User: How does this nanobody sit on its target, the protein adenylyltransferase MntA from Thermococcus cleftensis?

Target: MAMLTLEEIESILTAHKKELRERFGVREIGVFGSYVRGEAKEDSDVDILVDFEEIPSLLKFIELEEYLEALLGLRVDLVMKSSLKSGIAKTVLREVVYV

Starting design: QVQLVESGGGLVQPGGSLRLSCAASGFDFLGDYIYEMGWFRQAPGQGLEAVAAIKISNGSTYYADSVKGRFTISRDNSKNTLYLQMNSLRAEDTAVYYCAAFVIYLGSGYPGGVYWGQGTLVTVSS

Folding the sequences together gives this model.
């Protein structure tokens, strides 16, 4: 499958930011992990950090993950910002690229 | 590590019943927080369908219209186990059933999000 660059991922997310907010309650969204570090391979998931206006239902969270996978054509590992702990959180928050 | 293991699937005739279990393990109870758990299913050639869900803190439930009145979701808090009681089964209920856990907080440093089991097959056939 064709890979996307970080810039292409950012562009797609930016273009859909209104729907992300209105349909899914997304307050912030960004990319981290291998795509940001320039280490992504063709089997890499896209690591996406998300923050919500309020914690969504299980169903809505899964809907959002599927929505993002459809937009990007890539597997998505969707992580809540509010769920990060100090150890991993510092690394993620340092590298995340918000859109 | 967080692990979900489903059991209880099998072959059953239409009109019959099955009870699915989903055992959650690998939690640090002091640091881990499961917000909601649920059951999803995928029939051959179909997409993933939400079946039922239960919020852990207050017990509020969701059911798909296709299963209301026939399926009951419940949880045993002391065993960290989720159940799906399936009554009046129909051929259309044939699917692989997956347990999912929406974890908001993990004290072990793993990210929050949705964790999935490997699935258990339910076949409803004469």
């Amino acid at each position: 499958m064709a890979m996307l660059t970080l810039e292409e991922i950012e562009s797609i997310l930016t273009a859909h930011k209104k729907e992300l907010r209105e349909r899914f309650g997304v307050r912030e969204i960004g990319v981290f992990g291998s795509y940001v570090r320039g280490e992504a391979k063709e089997d890499s998931d896209v690591d996406i950090l998300v923050d919500f206006e309020e914690i969504p239902s299980l169903l809505k969270f899964i809907e959002l993950e599927e929505y993002l996978e459809a937009l990007l054509g890539l597997r998505v590992d969707l992580v809540m910002k509010s769920s990060l702990k100090s150890g991993i959180a510092k690394t993620v928050l340092r590298e995340v690229v918000y859109v | 590590q967080v692990q979900l293991v489903e059991s209880g699937g099998g072959l059953v005739q239409p009109g019959g019943s099955l009870r699915l279990s989903c055992a959650a393990s690998g939690f640090d109870f002091l640091g881990d927080y499961i917000y909601e758990m649920g059951w999803f299913r995928q029939a051959p050639g179909q997409g993933l369908e939400a079946v039922a869900a239960i919020k852990i803190s207050n017990g509020s439930t969701y059911y798909a219209d296709s299963v209301k009145g026939r399926f009951t979701i419940s949880r045993d808090n002391s065993k960290n186990t989720l159940y799906l009681q399936m009554n009046s089964l129909r051929a259309e209920d044939t699917a692989v059933y997956y347990c999912a856990a929406f974890v908001i907080y993990l004290g072990s440093g793993y990210p929050g999000g949705v964790y999935w089991g490997q699935g258990t097959l339910v076949t409803v056939s004469s």

Advisor: It covers a hydrophobic patch around target Leu58, Leu59, Phe61 and Ile62, using CDR3 residues Ala100, Phe102 and Val114, framework residues Phe40, Ala50 and Trp116, and CDR2's Tyr62. CDR1's Glu36 hydrogen-bonds to the backbone of target Leu58.

Numbering is sequential along each chain, and residues are the binder's unless marked as the target's. Every structure and effect on binding here is computed, not measured.

User: What happens with Ala53 to Phe in CDR2 and Ala100 to Leu?

Advisor: Ala53 grazes target Leu58 and Leu59, and Ala100 rests against target Leu58. Predicted affinity hardly changes, so neither mutation is kept. Phe53 packs against both leucines, but Ala50 and Tyr62 lose target Leu59, perhaps cancelling the gain.

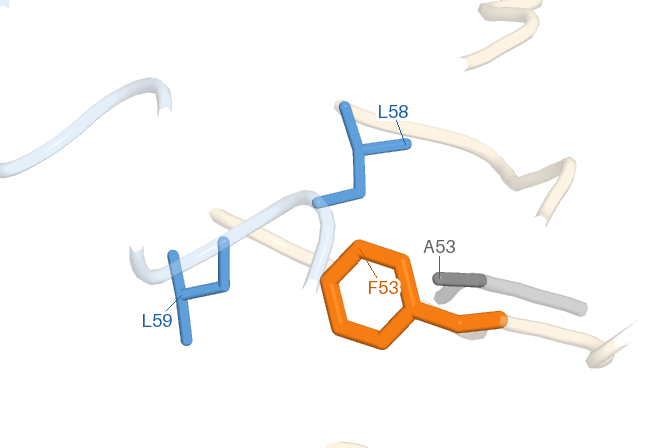
Ala53 to Phe (old side chain gray, new orange) beside target Leu58 and Leu59 (blue). In every panel, a dashed line is a polar contact in that particular model; the text follows the consensus of the predictions, so the two can differ.

User: And Glu36 to Thr, with Pro111 to Met and Gly112 to His in CDR3?

Advisor: Glu36 bonds to target Leu58, Pro111 brushes target Val79 and Ser83, and Gly112's backbone bonds to that serine. This candidate is predicted to weaken binding greatly. It has no reliable pose, so contacts cannot explain why.

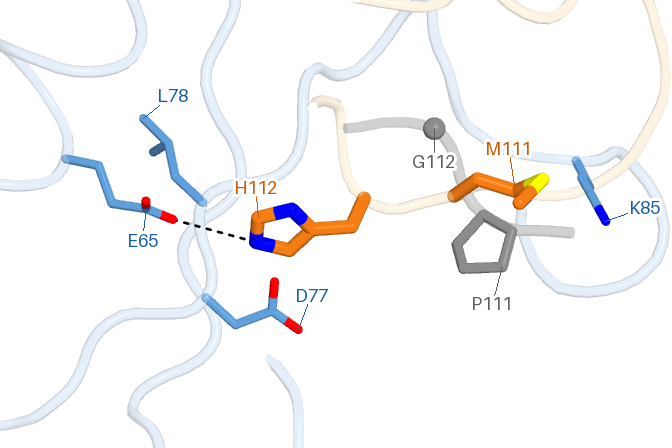
Gly112 to His and Pro111 to Met, with target Glu65, Asp77, Leu78 and Lys85.

User: What about Ala100 to Leu with Phe102 to Ile?

Advisor: Ala100 meets target Leu58, while Phe102 spans target Ile55 through Leu58, Phe61 and Met80. Predicted binding is about level, and the starting design stays. Leu100 adds target Ile62 and Ile102 retains only target Leu58 and Met80, suggesting the ring's broad coverage is dispensable.

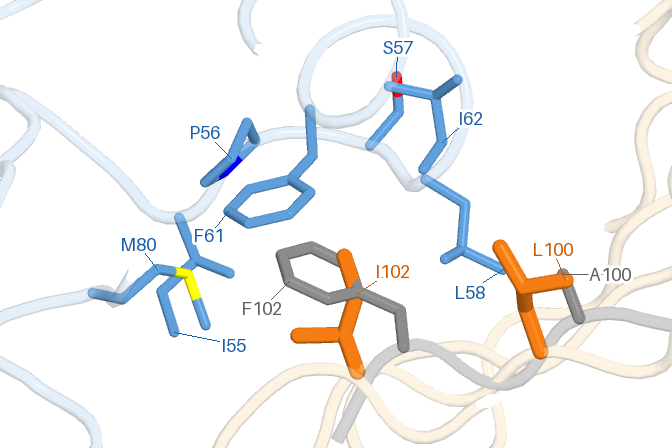
Phe102 to Ile and Ala100 to Leu, near target Leu58, Phe61, Ile62 and Met80.

User: How about Phe102 to Leu, Tyr110 to Ile and Pro111 to Ser, all in CDR3?

Advisor: Phe102 has that broad footprint, Tyr110 skims target Ile88, and Pro111 skims target Val79 and Ser83. Predicted affinity rises slightly, making this the best design so far. Leu102 contacts target Leu58 and Phe61, Ser111 meets target Val79, and Phe40 gains target Leu59, while Ile110 has no steady partner. The loop may settle better, but no single mutation can be credited.

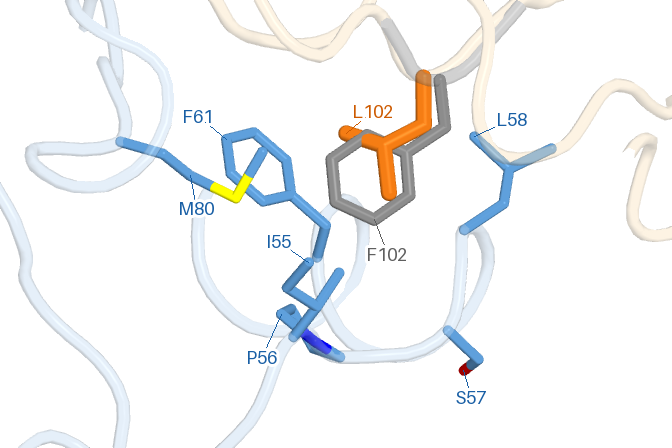
Phe102 to Leu, near target Ile55, Leu58, Phe61 and Met80.

User: From there, Leu102 to Val, Gly109 to Tyr and Val114 to Leu?

Advisor: Leu102 and Val114 share target Leu58 and Phe61, Val114 also reaches target Ile62, and Gly109 has no lasting contact. This is expected to be a far weaker binder. Its placement is uncertain, but reshaping neighboring side chains may spoil their fit on the patch.

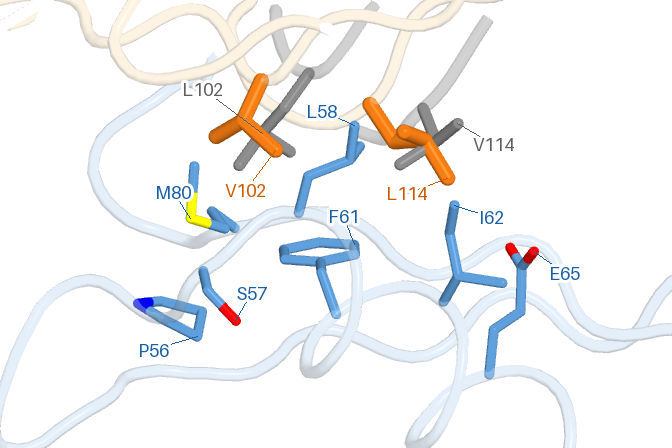
Val114 to Leu and Leu102 to Val, near target Leu58, Phe61 and Ile62.

User: What of Lys55 to Arg in CDR2, with Tyr105 to Arg and Gly113 to Lys in CDR3?

Advisor: Lys55 has no steady partner, Tyr105 lies along target Ser83 through Lys85, and Gly113 grazes target Phe61 and Leu78. The set is computed to be slightly favorable and is carried forward. Neither arginine engages steadily, but Lys113 forms a salt bridge with target Asp77, and Gly109 and Gly112 pair backbone to backbone with target Leu84 and Met80, respectively. The complementary charge and backbone pairing plausibly help.

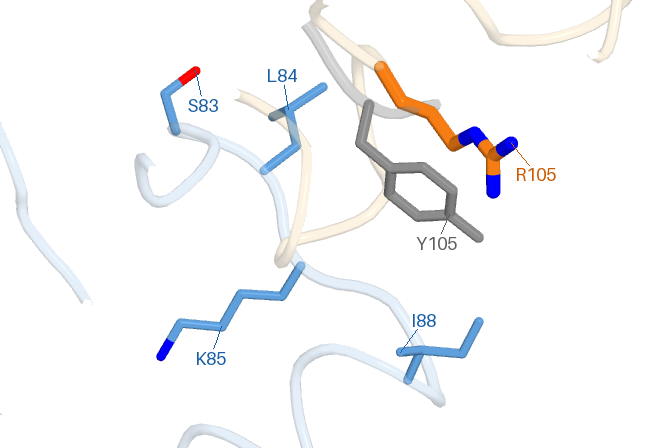
Tyr105 to Arg, near target Ser83, Leu84, Lys85 and Ile88.

User: And Glu36 to Asp, with Ser108 to Gly in CDR3?

Advisor: Glu36 touches target Ser57 and bonds to target Leu58, while Ser108 brushes target Leu84 and Ser86. Predicted affinity is essentially unchanged, and neither is kept. The shorter Asp36 preserves the hydrogen bond, which may explain the tolerance. Gly108 and Arg105 gain bonds to the target's Ser82 to Leu84 stretch, but Gly109 loses its own.

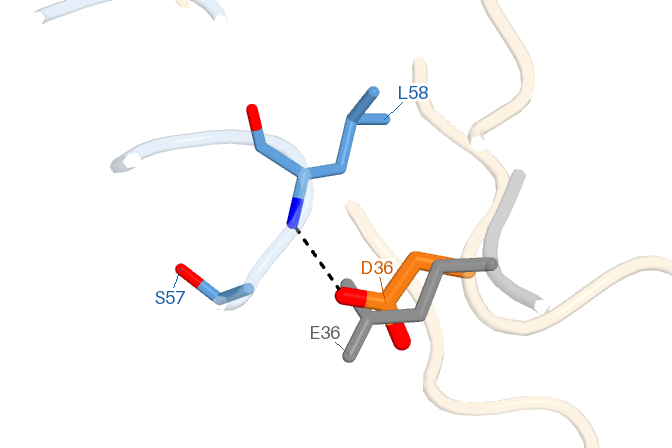
Glu36 to Asp, beside target Ser57 and Leu58.

User: What do Ile104 to Tyr, Arg105 to His and Ser108 to Ile do in CDR3?

Advisor: Ile104 contacts target Ile55 and Met80, whereas Arg105 and Ser108 engage little. The candidate is predicted to diminish binding. Tyr104 keeps those partners and Ile108 reaches target Gly87 and Ile88. However, Ala100 leaves target Leu58 and Gly109's backbone bond goes, possibly outweighing the added packing.

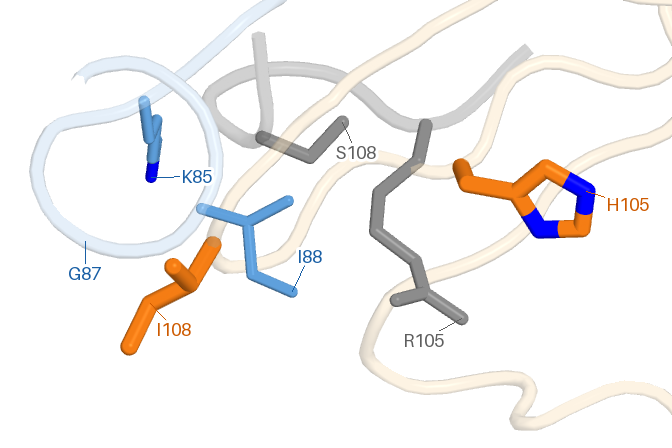
Ser108 to Ile and Arg105 to His, with target Lys85, Gly87 and Ile88.

User: How about Ala100 to Ile, Arg105 to Asn and Gly112 to Phe?

Advisor: Ala100 touches target Leu58, Arg105 has no regular partner, and Gly112 pairs with target Met80. Predicted affinity falls sharply. No dependable pose emerges, so crowding by the larger side chains is only a guess.

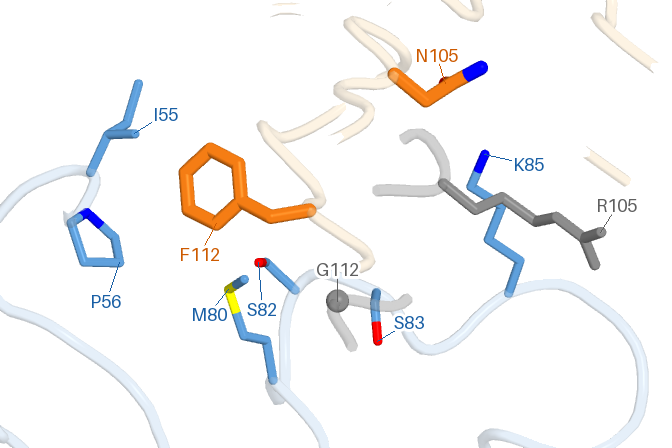
Gly112 to Phe and Arg105 to Asn, with target Met80, Ser82, Ser83 and Lys85.

User: And Tyr35 to Phe in CDR1, Gly109 to Leu and Gly112 to Phe?

Advisor: Tyr35 rests on target Ile55, and the glycines pair with target Leu84 and Met80. The computed effect is probably unfavorable. Phe35 adds target Glu95, Leu109 meets target Lys81 instead of bonding, and Phe112 keeps its bond while reaching target Ile88 and Val92. Losing glycine's backbone freedom may cost more than this packing returns.

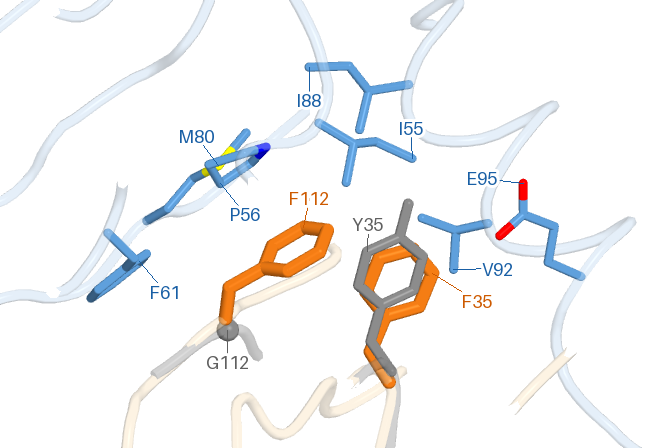
Gly112 to Phe and Tyr35 to Phe, with target Ile55, Met80, Ile88, Val92 and Glu95.

User: What about Gly38 to Met in CDR1, Leu102 to Tyr and Arg105 to Gln?

Advisor: Gly38 grazes target Leu58, Leu102 contacts target Leu58 and Phe61, and Arg105 holds nothing steadily. These mutations are predicted to weaken binding severely. The binder cannot be placed with confidence, though extra bulk around target Leu58 is a possible cause.

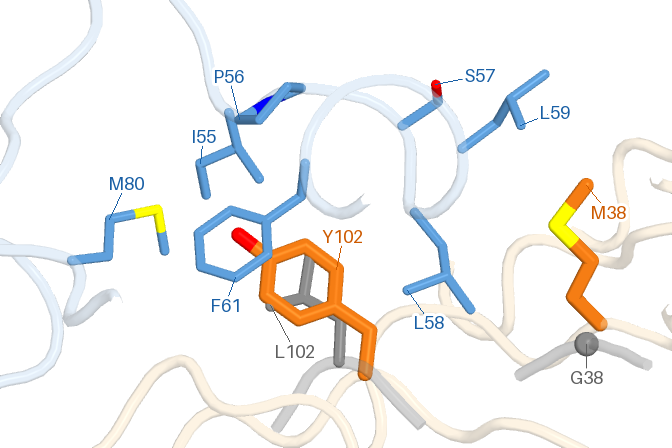
Leu102 to Tyr and Gly38 to Met, near target Leu58, Leu59 and Phe61.

User: And Leu102 to Trp, Ile110 to Gly and Val114 to Ile?

Advisor: Leu102 and Val114 cover the central patch, and in the best design so far Ile110 lies against target Val79, Ile88 and Val92. A much weaker binder is expected, with no trustworthy pose. Tryptophan might crowd the patch while glycine removes hydrophobic packing.

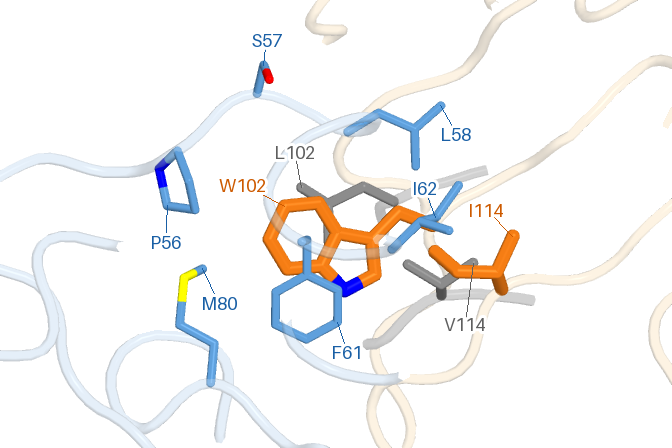
Leu102 to Trp and Val114 to Ile, near target Leu58, Phe61, Ile62 and Met80.

User: What happens with Ile104 to Arg, Ser108 to Gln and Ile110 to Trp?

Advisor: Ile104 meets target Ile55 and Met80, Ser108 skims the target, and Ile110 meets target Val79, Ile88 and Val92. The set is computed to be highly unfavorable. The pose is unresolved, but a charge and a large ring may suit these nonpolar surfaces poorly.

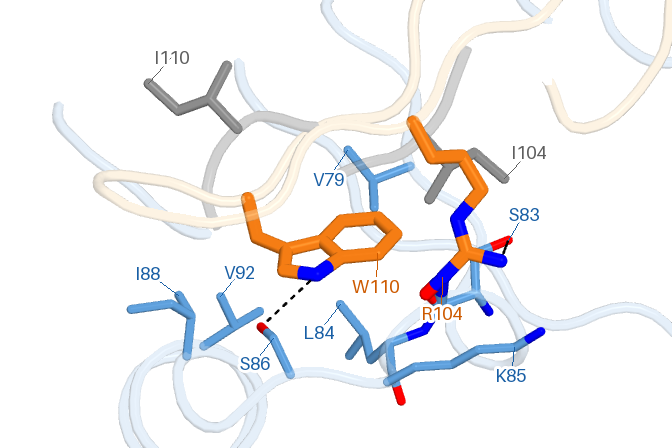
Ile110 to Trp and Ile104 to Arg, with target Val79, Leu84, Ile88 and Val92.

User: How do Ala100 to Arg and Arg105 to Leu fare?

Advisor: Ala100 sits against target Leu58, and Arg105 lacks a steady contact. Predicted affinity falls. Arg100 meets target Ile62 instead, Leu105 stays unengaged, Leu102 loses target Leu58, and Trp116 loses target Ile62. A long, charged side chain likely disturbs this hydrophobic center.

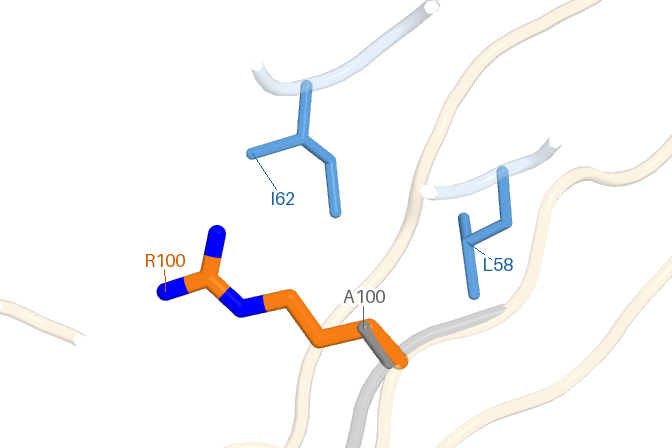
Ala100 to Arg, beside target Leu58 and Ile62.

User: And Leu102 to Tyr, Ile110 to Tyr and Lys113 to Gly?

Advisor: Leu102 and Ile110 cover their hydrophobic patches, and Lys113 pairs with target Asp77. This candidate is predicted to diminish binding greatly. The binder shifts, with Tyr102 bonding to target Pro56 and Tyr110's backbone to target Leu84 and Lys85. The salt bridge disappears, as does some packing by Tyr35, Phe40 and Ala100, and the new bonds apparently cannot compensate.

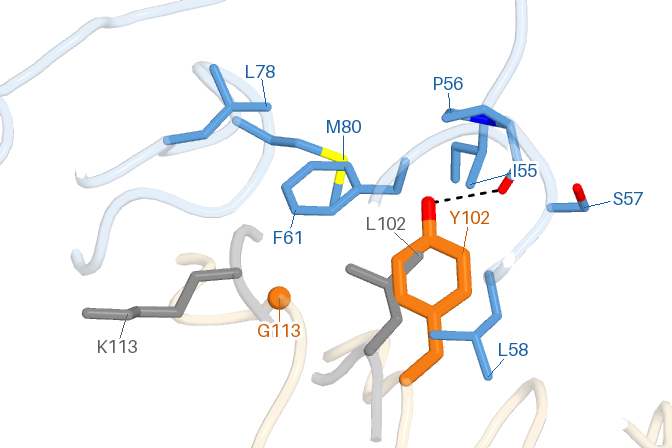
Leu102 to Tyr and Lys113 to Gly, with target Pro56, Leu58, Phe61, Leu78 and Met80.

User: What about Ser108 to Val and Ser111 to Tyr?

Advisor: Ser108 brushes target Leu84 and Ser86, and Ser111 now has no steady partner. The pair is predicted to strengthen binding and is carried forward. Val108 only grazes target Leu84, Tyr111 lies against target Lys81, and Ile110 gains a backbone bond with target Ser82 and packing against target Ser82 and Ala89. Gly109's bond and Leu102's contact with target Leu58 are lost, but the loop may be better seated overall.

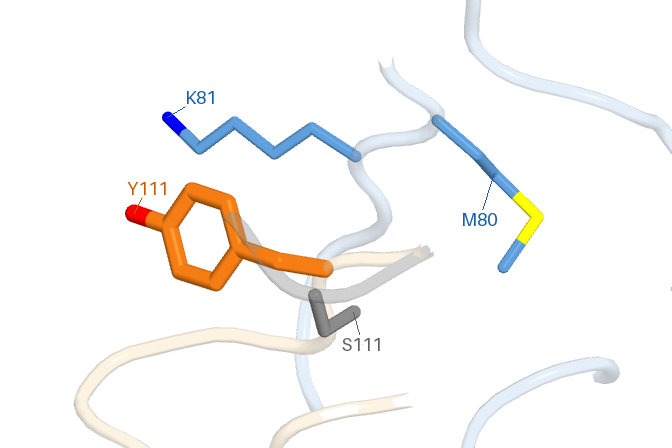
Ser111 to Tyr, beside target Met80 and Lys81.

User: And Gly31 to Leu in CDR1, with Tyr111 to Ser?

Advisor: Gly31 has no lasting contact, and Tyr111 rests on target Lys81. Predicted binding stays about the same, so neither is kept. Leu31 remains unengaged, and Ser111 just brushes target Met80 and Lys81. Tyr111 may therefore be dispensable, although new CDR1 contacts with target Glu95, Tyr98 and Val99 could mask its loss.

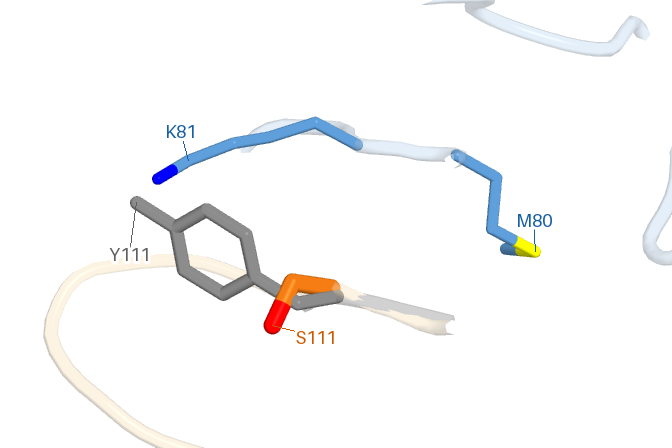
Tyr111 to Ser, beside target Met80 and Lys81.

User: Which design is best overall?

Advisor: It is this one: QVQLVESGGGLVQPGGSLRLSCAASGFDFLGDYIYEMGWFRQAPGQGLEAVAAIRISNGSTYYADSVKGRFTISRDNSKNTLYLQMNSLRAEDTAVYYCAALVIRLGVGIYGKVYWGQGTLVTVSS

It carries Lys55 to Arg, Phe102 to Leu, Tyr105 to Arg, Ser108 to Val, Tyr110 to Ile, Pro111 to Tyr and Gly113 to Lys. Its interface is confidently modelled, and it is expected to be a far stronger binder than the starting design.

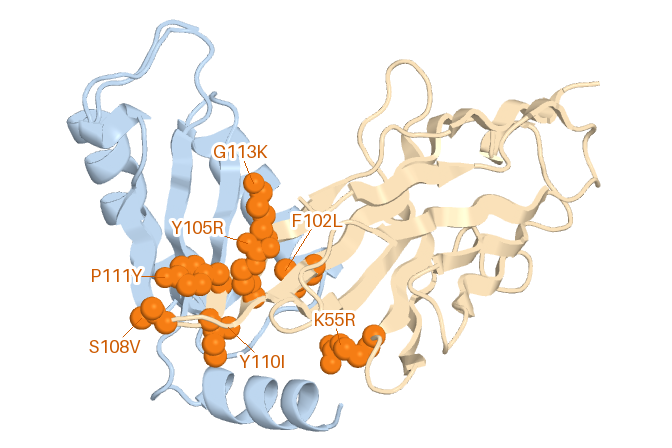
The final complex, with the target pale blue, the binder pale orange and the mutated side chains as orange spheres.

User: So what does this target want from a binder?

Advisor: The predictions favor hydrophobic cover for target Leu58, Leu59, Phe61 and Ile62, supplied by aromatic Phe40, Tyr62 and Trp116 and aliphatic Ala50, Ala100, Leu102 and Val114. Beside them, Glu or Asp at 36 bonds to the target's backbone.

They also favor CDR3 lying along the target's strand, with Gly112 and Ile110 pairing to the backbone of target Met80 and Ser82, and positive Lys113 facing target Asp77. Nonpolar Ile104, Leu106 and Ile110 cover the helix around target Val92.

They disfavor candidates with Arg at 100 or 104, Val, Tyr or Trp at 102, a bulky residue at 112, or replacements for Ile110 or Val114. Those mutations all come with others, so individual blame is uncertain. Overall, the predictions favor preserving the central packing and strand pairing over adding bulk to gain contacts.